Side-chain swaps in a nanobody directed at ribosomal protein uL6

The target was the large ribosomal subunit protein uL6 alpha-beta domain-containing protein from Magnoliopsida.

Target sequence: MEAKFFRFLKLVGVGYKARTEHEGRELFLKLGYSHEVQFTAPPGVRVFCFKPNIICCIGIDRDRVHQFAGAVRICKLHEKYKGKGLSYLEEPRPRLRAW

Starting nanobody, numbered sequentially and not by an antibody scheme: EVQLVESGGGVVQPGGSLRLSCAASGFTFSDYDMYWYRQAAGIERELIASISTGGNTNYVDSVKGRFTISRDNSENTMYLQMNSLRAEDTGLYYCAALRRSGNRIDLRKGGAYWGQGTLVTVSS

This is the structural model for those sequences.
Amino acid sequence: MEAKFFRFLKLVGVGYKARTEHEGRELFLKLGYSHEVQFTAPPGVRVFCFKPNIICCIGIDRDRVHQFAGAVRICKLHEKYKGKGLSYLEEPRPRLRAW
Amino acid sequence: EVQLVESGGGVVQPGGSLRLSCAASGFTFSDYDMYWYRQAAGIERELIASISTGGNTNYVDSVKGRFTISRDNSENTMYLQMNSLRAEDTGLYYCAALRRSGNRIDLRKGGAYWGQGTLVTVSS
């Protein structure tokens, strides 16, 4: 059985939300722009929303998962130096953000 | 092979200036939104500036008025002019590129790239 790799992201900001379509192949982010930012995941990577502000990138290829998660983080051109945007969750925790 | 190569980093006194360059190859530069990130010791890598395929720029508050991002599509190069440098600007500076197709960042065939970084040290 091949190992799966996970990368969690959180959206920090009032009204920032994430959703997915096509069984996690498409990711849509509301980041305060006039339109949603859309990502199409590479083969072997899928995205799931645990909460509107917490997403998980999962796949069997560590490099692709990290590349995709990093690309999603890049799009947080934002307002405050450390306050708004996307960041990786610190250590993975099942109870983080009410889960 | 895709490459993003940063240059122009160095040691500078507070109040000084540096100009960073990010030379790109291996992809159609004009199709990519371009970004500068920086990473100080012990801190996560953070976005500081971007320039879209159409030339629209954005900056985080801590660098507005001091840094200017620009791009030259004929030279496949992005720049960051850094003025009025402060000690807190010290760090590794990375360029990054994301392929844009309309309102979509499409990573089905690659399209997300990072450079290796150039070091900026602001010290008295």

Every structure and binding outcome described here was predicted by computation, and none was measured.

The first mutant carried L98I in CDR3. Leu98 had no assignable partners, because the starting binder could not be placed reliably on the target. Engineered into that design, the swap preserved predicted binding and was not carried forward. Ile98 grazed the target's Ala71, and moving the branch point of an aliphatic side chain probably changed too little to matter.

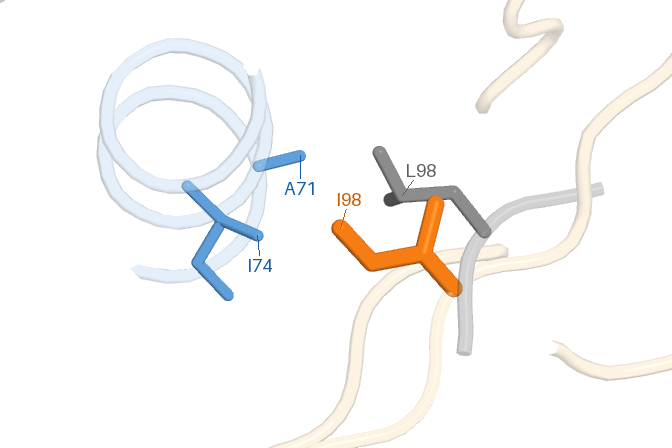
The L98I swap with target Ala71 and Ile74, showing the old side chain in gray, the new one in orange and target residues in blue. Only one of the repeated predictions is pictured each time, with dashes for its possible hydrogen bonds; only those that persist from model to model count as bonds in the text.

I105N put a polar amide in place of CDR3 Ile105, whose contacts were likewise unknown. Were the binder to take on this swap, the expected result would be a loss of binding. The mutant had no dependable pose, so a cost from removing hydrophobic surface remained a conjecture.

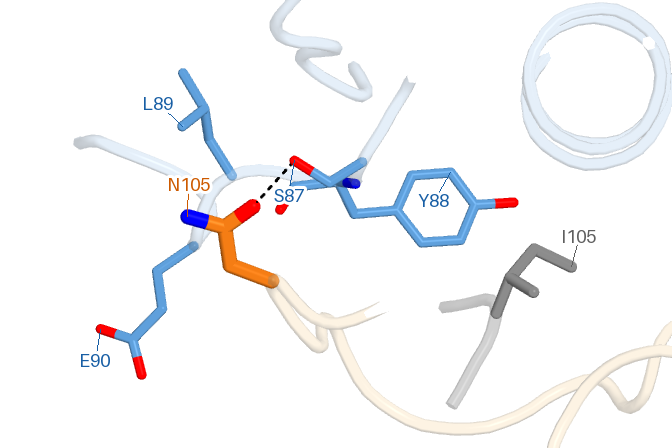
I105N with target Ser87, Tyr88, Leu89 and Glu90, the old binder superimposed on the new pose.

L98D introduced a carboxylate at the unplaced Leu98. With it in place, modelled binding was weaker than for the running best, still the starting design. No contacts could be trusted, although the tolerance of isoleucine suggested that this position preferred a nonpolar group.

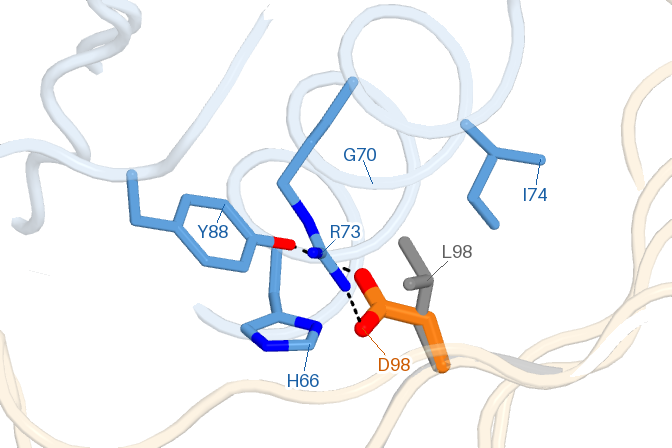
L98D with target His66, Gly70, Arg73, Ile74 and Tyr88, the old binder overlaid on the new pose.

I105M/A112K brought a flexible thioether and a positive charge to CDR3 positions without established partners. Engineered into the running best, the pair loosened predicted binding. The complex remained uncertain, and the loss could not be assigned to either swap.

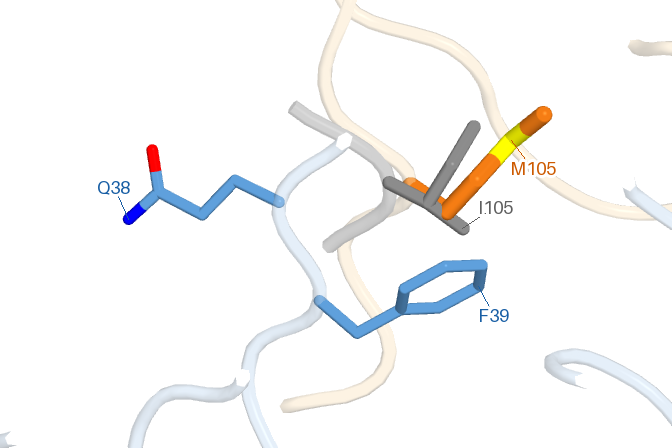
I105M with target Gln38 and Phe39.

R108K kept the charge of CDR3 Arg108, whose surroundings were undefined, while exchanging its guanidinium for an amine. The computed result was a loss of binding. No reliable structure explained this, but positive charge alone apparently did not substitute for arginine.

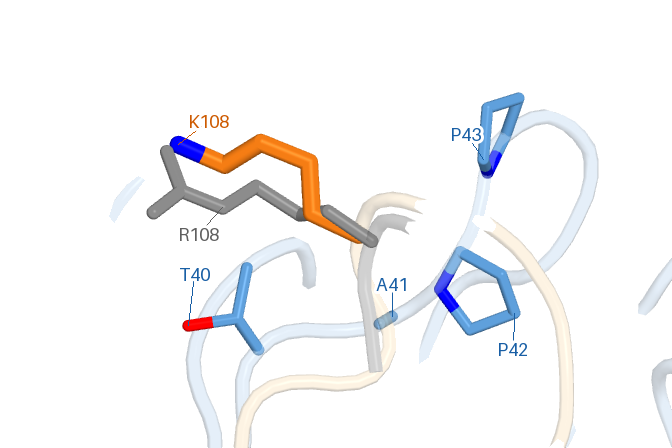
R108K with target Thr40, Ala41, Pro42 and Pro43.

L98K/D106G made CDR3 more positive by replacing Leu98 and Asp106, neither of which had known contacts. With both swaps in place, predicted binding was weaker than for the running best. The pose stayed unresolved; a charge at position 98 or greater loop flexibility from glycine could have been responsible.

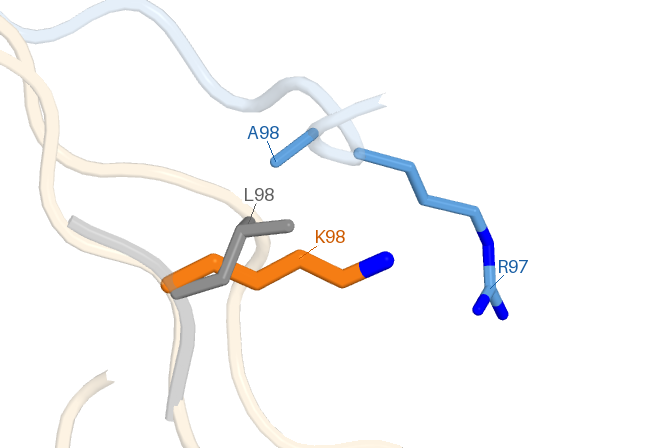
L98K with target Arg97 and Ala98, the old binder superimposed on the new pose.

Y59D exchanged the aromatic Tyr59 of CDR2, also without an assigned partner, for a short acidic residue. Introduced into the running best, it left modelled binding about the same and was not retained. Asp59 brushed the target's Lys80, an encounter between opposite charges that was perhaps too marginal to help.

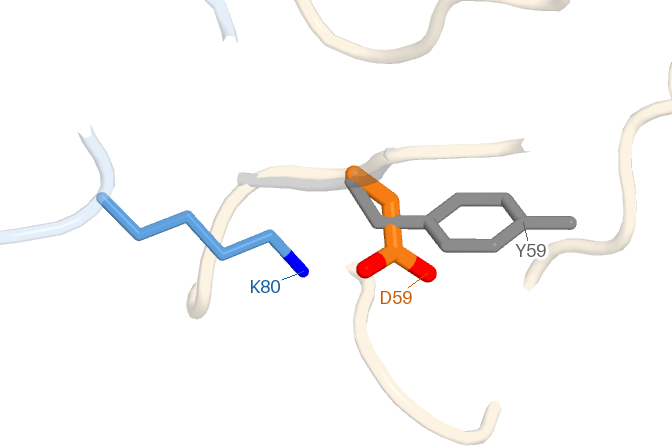
Y59D with target Lys80, the old binder overlaid on the new pose.

Y35W/R108F enlarged Tyr35 in CDR1 and made Arg108 in CDR3 aromatic; what either had touched was unknown. Were the binder to adopt both, it would be expected to bind less well. The mutant could not be positioned with confidence, leaving the cause open.

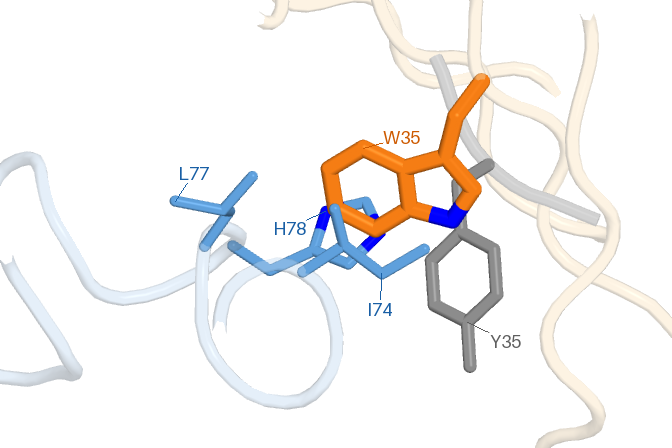
Y35W with target Ile74, Leu77 and His78.

I105T/R108S placed small hydroxyl-bearing residues at the unlocated Ile105 and Arg108. With these in place, computed binding was about the same as for the running best, which was kept. No firm pose emerged, and the swaps could have been individually neutral or mutually offsetting.

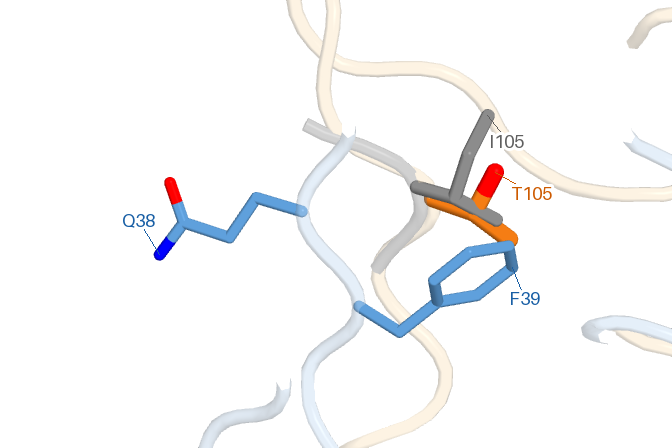
I105T with target Gln38 and Phe39.

S50W/I105W/L107W installed tryptophans at Ser50 in CDR2 and at Ile105 and Leu107 in CDR3, all lacking defined contacts. Together they loosened predicted binding. The indole rings produced no convincing interface, possibly because so much bulk was hard to accommodate.

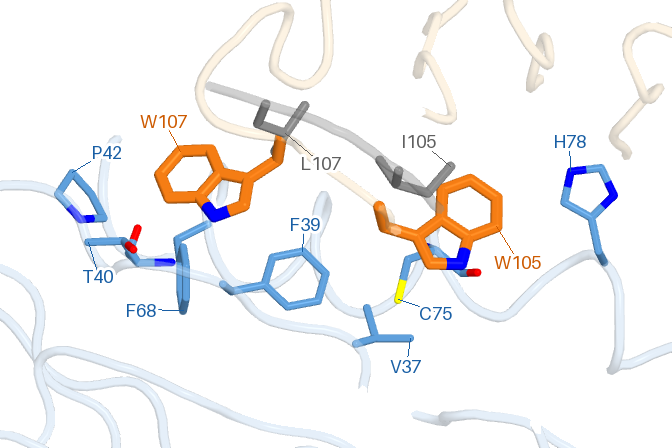
L107W and I105W with target Val37, Phe39, Thr40, Pro42, Phe68, Cys75 and His78, the old binder superimposed on the new pose.

L107V/R108S/A112F redistributed volume within the still unplaced CDR3, shortening Leu107 and Arg108 and enlarging Ala112. The expected result of taking on this set was a loss of binding. Without a trustworthy pose, the contributions could not be separated.

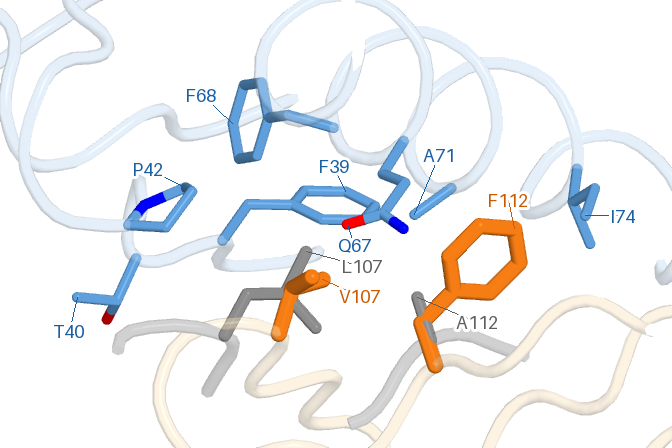
L107V and A112F with target Phe39, Thr40, Pro42, Gln67, Phe68, Ala71 and Ile74.

N103L/L107W/R108W made CDR3 more hydrophobic at Asn103 and Arg108 and bulkier at Leu107, whose partners were all undetermined. With these swaps in place, modelled binding was weaker than for the running best. The orientation remained doubtful, suggesting that added nonpolar surface was not enough to seat the loop.

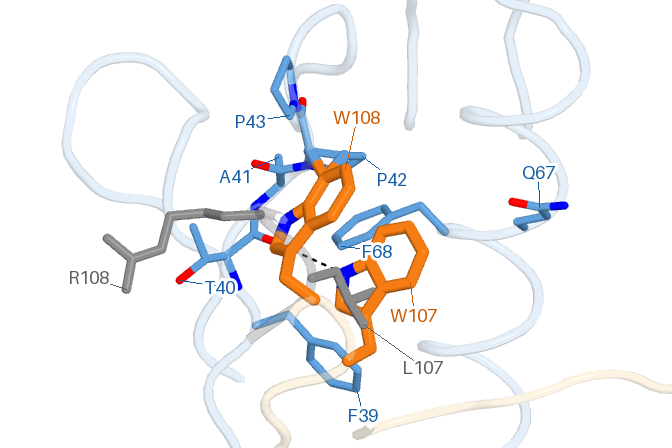
L107W and R108W with target Phe39, Thr40, Ala41, Pro42, Pro43, Gln67 and Phe68.

Y35W/R104S combined the larger CDR1 ring with removal of a CDR3 charge, again at residues with no known contacts. Engineered into the running best, it loosened predicted binding. No reliable interface appeared, and although both mutants containing Trp35 had lost ground, neither isolated that swap.

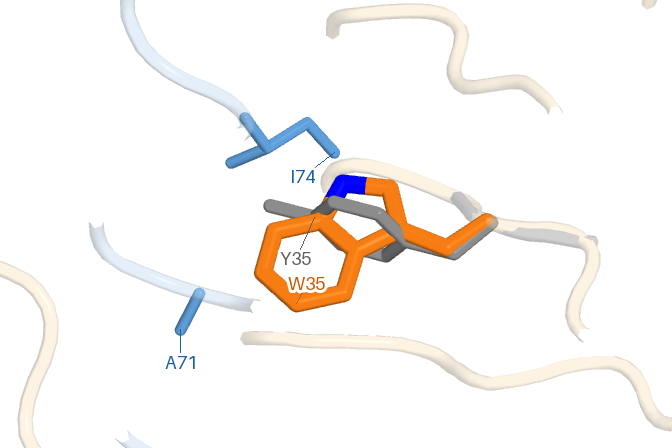
Y35W with target Ala71 and Ile74, the old binder overlaid on the new pose.

T53K/N58K/R108S added lysines at Thr53 and Asn58 in CDR2 and shortened Arg108, none of which had assignable partners. Were the binder to take on these swaps, the predicted result would be an improvement in binding, and this mutant became the running best. A pose could now be discerned. Ser108 lay lightly against the target stretch from Thr40 to Pro43, Lys58 grazed target His78, and Lys53 made no persistent contact. A small residue at 108 may have let CDR3 approach that stretch, but R108S had brought no gain in earlier combinations and could not be credited alone.

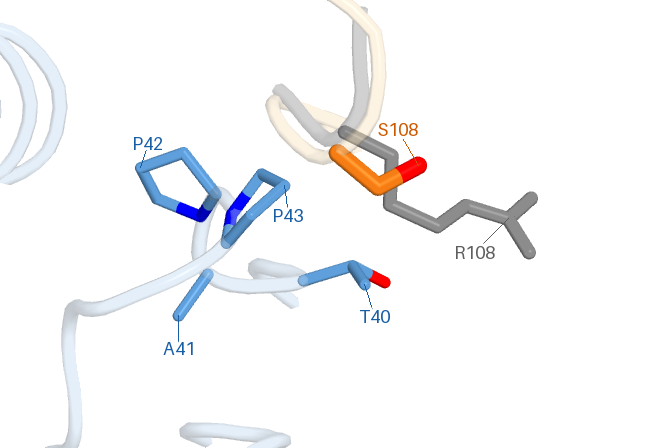
R108S with target Thr40, Ala41, Pro42 and Pro43.

K58N/L98I/A112F restored the CDR2 asparagine and altered CDR3. Lys58 had skimmed target His78, Leu98 had rested on target Ala71 and Ile74, and Ala112 had just reached target Gln67 and Ala71. With the swaps in place, computed binding was stronger than for the running best, and all were carried forward. The binder shifted, with Phe112 lying on the target helix at Gln67, Gly70 and Ala71. Ile98 retained only target Ala71, Asn58 had no consistent partner, and framework Leu47 lost its contact with target Ile74. Glycine and alanine leave a shallow patch on a helix that a ring can cover, which may have helped in this pose, although no swap was tested separately here.

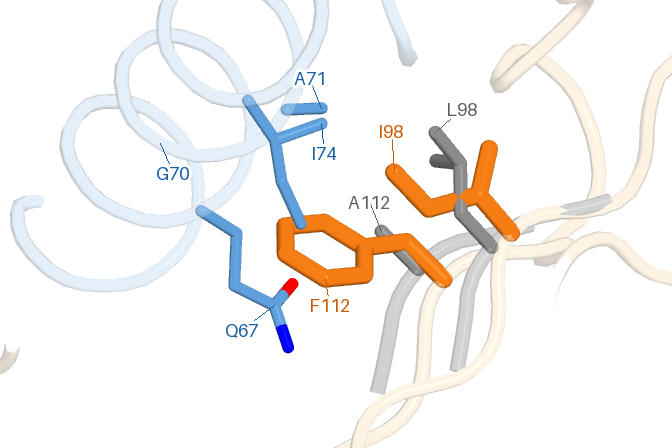
A112F and L98I with target Gln67, Gly70, Ala71 and Ile74.

Y35I/I98W shrank CDR1 Tyr35, which had leaned on target Ile74, and enlarged CDR3 Ile98, which had met target Ala71. Engineered into the running best, the pair loosened predicted binding and was dropped. In the altered pose, Trp98 covered target Ala71 and Ile74, while Ile35 scarcely reached the latter. The tryptophan's wider reach may have failed to repay the loss of the tyrosine's packing, or its bulk may have displaced the binder.

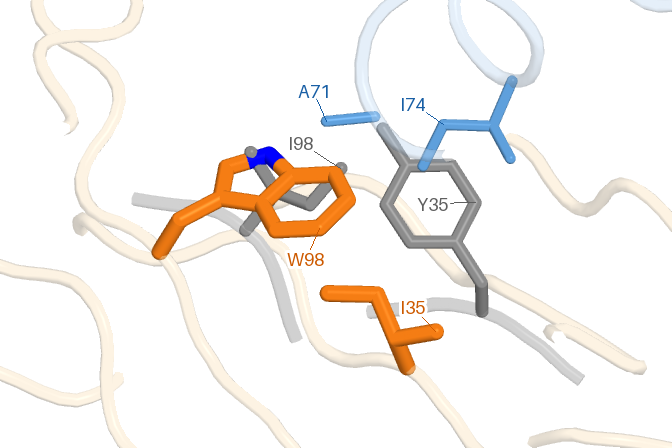
I98W and Y35I with target Ala71 and Ile74.

K53S/T57P/L107V changed Lys53 and Thr57 in CDR2, neither in steady contact, together with Leu107 in CDR3. That leucine had formed a main-chain hydrogen bond with the backbone of target Thr40 and nestled against target Phe68. Were the binder to adopt this set, the predicted result would be a large loss of binding, so the running best stood. The mutant no longer had a credible pose. The shorter, beta-branched valine may have undermined an anchor, consistent with the losses in every earlier mutant that replaced Leu107, but proline could also have distorted CDR2.

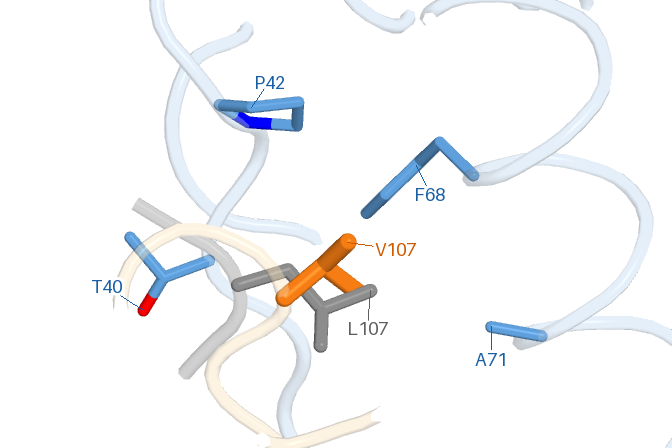
L107V with target Thr40, Pro42, Phe68 and Ala71.

F112A removed the CDR3 ring that had covered target Gln67, Gly70 and Ala71. With alanine restored, modelled binding was stronger than for the running best, and the swap was kept. Ala112 had no lasting contact, and the binder moved again. Framework Tyr37 left target Ile74 to lie against target Gln67 and hydrogen-bond to its backbone, while framework Glu44 met target His66. Binder Leu47 and Ile98 lost their respective contacts with target Leu77 and Ala71. Removing the ring probably let the framework settle differently on the helix. This single swap showed that a residue could look well packed, and arrive in a favorable combination, without being the better choice.

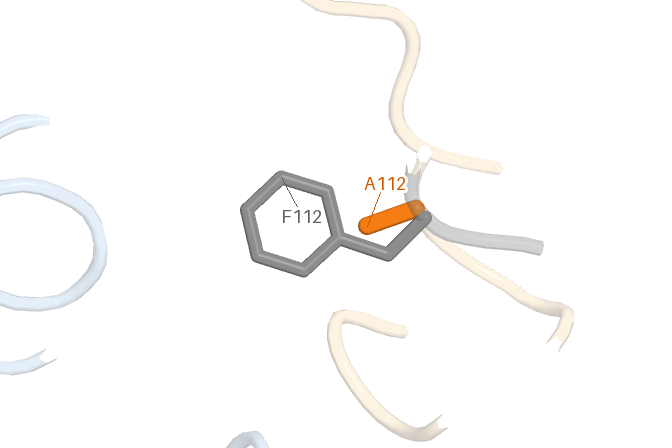
F112A with the old binder superimposed on the new pose and no target residue near enough to be drawn.

D33N/N58K neutralized CDR1 Asp33, which had no stable partner, and returned lysine to CDR2 position 58, where asparagine now rested on target Ile74. Engineered into the running best, the pair tightened predicted binding and was retained. Asn33 made no steady contact. Lys58 kept the packing against target Ile74 and hydrogen-bonded to the backbone of that residue and of Cys75. Carbonyl groups are exposed at the C-terminal end of a helix, and a long side chain ending in an amine plausibly suited them. Any such benefit seemed to depend on the pose, since Lys58 had earlier been removed in an improved mutant, and an indirect contribution from D33N could not be excluded.

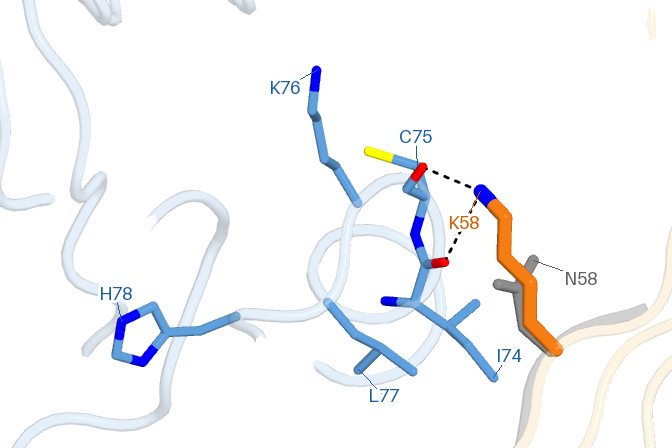
N58K with target Ile74, Cys75, Lys76, Leu77 and His78.

The best design overall was this last mutant, which differed from the start by D33N/T53K/N58K/L98I/R108S. It was predicted to bind far better than the starting nanobody, although its interface was modelled with only moderate confidence.

Final sequence: EVQLVESGGGVVQPGGSLRLSCAASGFTFSDYNMYWYRQAAGIERELIASISKGGNTKYVDSVKGRFTISRDNSENTMYLQMNSLRAEDTGLYYCAAIRRSGNRIDLSKGGAYWGQGTLVTVSS

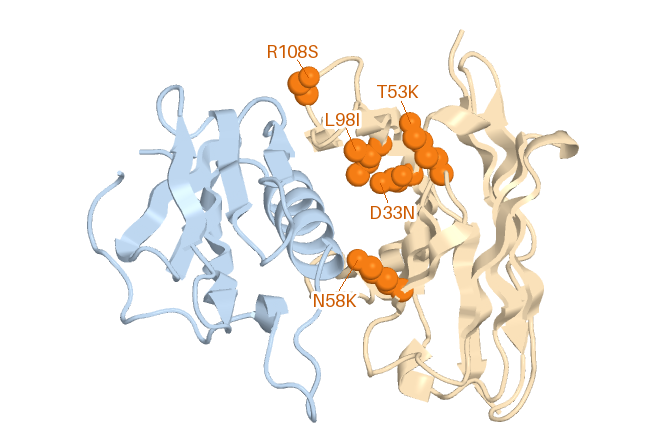
The whole final complex, with the target in pale blue, the binder in pale orange and the side chains that differ from the start as orange spheres.

The predictions favored a binder that engaged both the target strand from Gln38 to Thr40 and the helix from Asp63 to Cys75. CDR3 paired with the strand backbone to backbone, joining binder Asn103 to Gln38, Ile105 to Gln38 and Thr40, and Leu107 to Thr40. Aliphatic side chains suited this loop, with Ile105 against target Phe39 and Leu107 against target Pro42 and Phe68, while the long, polar Arg104 lay along target Gln38 and hydrogen-bonded to Thr40.

On the helix, the models relied heavily on the nanobody framework. The aromatic Tyr37 and Trp114 met target Gln67, Glu44 met target His66, Arg45 formed a salt bridge with target Asp63, and the nonpolar Leu47 covered target Gly70, Ala71 and Ile74. From CDR2, the small Ser50 touched target Ile74 and Lys58 reached the backbone at the helix end. The predictions favored keeping these residues, with alanine over phenylalanine at binder position 112 and, less certainly, serine at 108. They disfavored aspartate at 98, asparagine at 105 and lysine at 108 and, on the evidence of combined swaps only, added tryptophans or the replacement of Tyr35 or Leu107.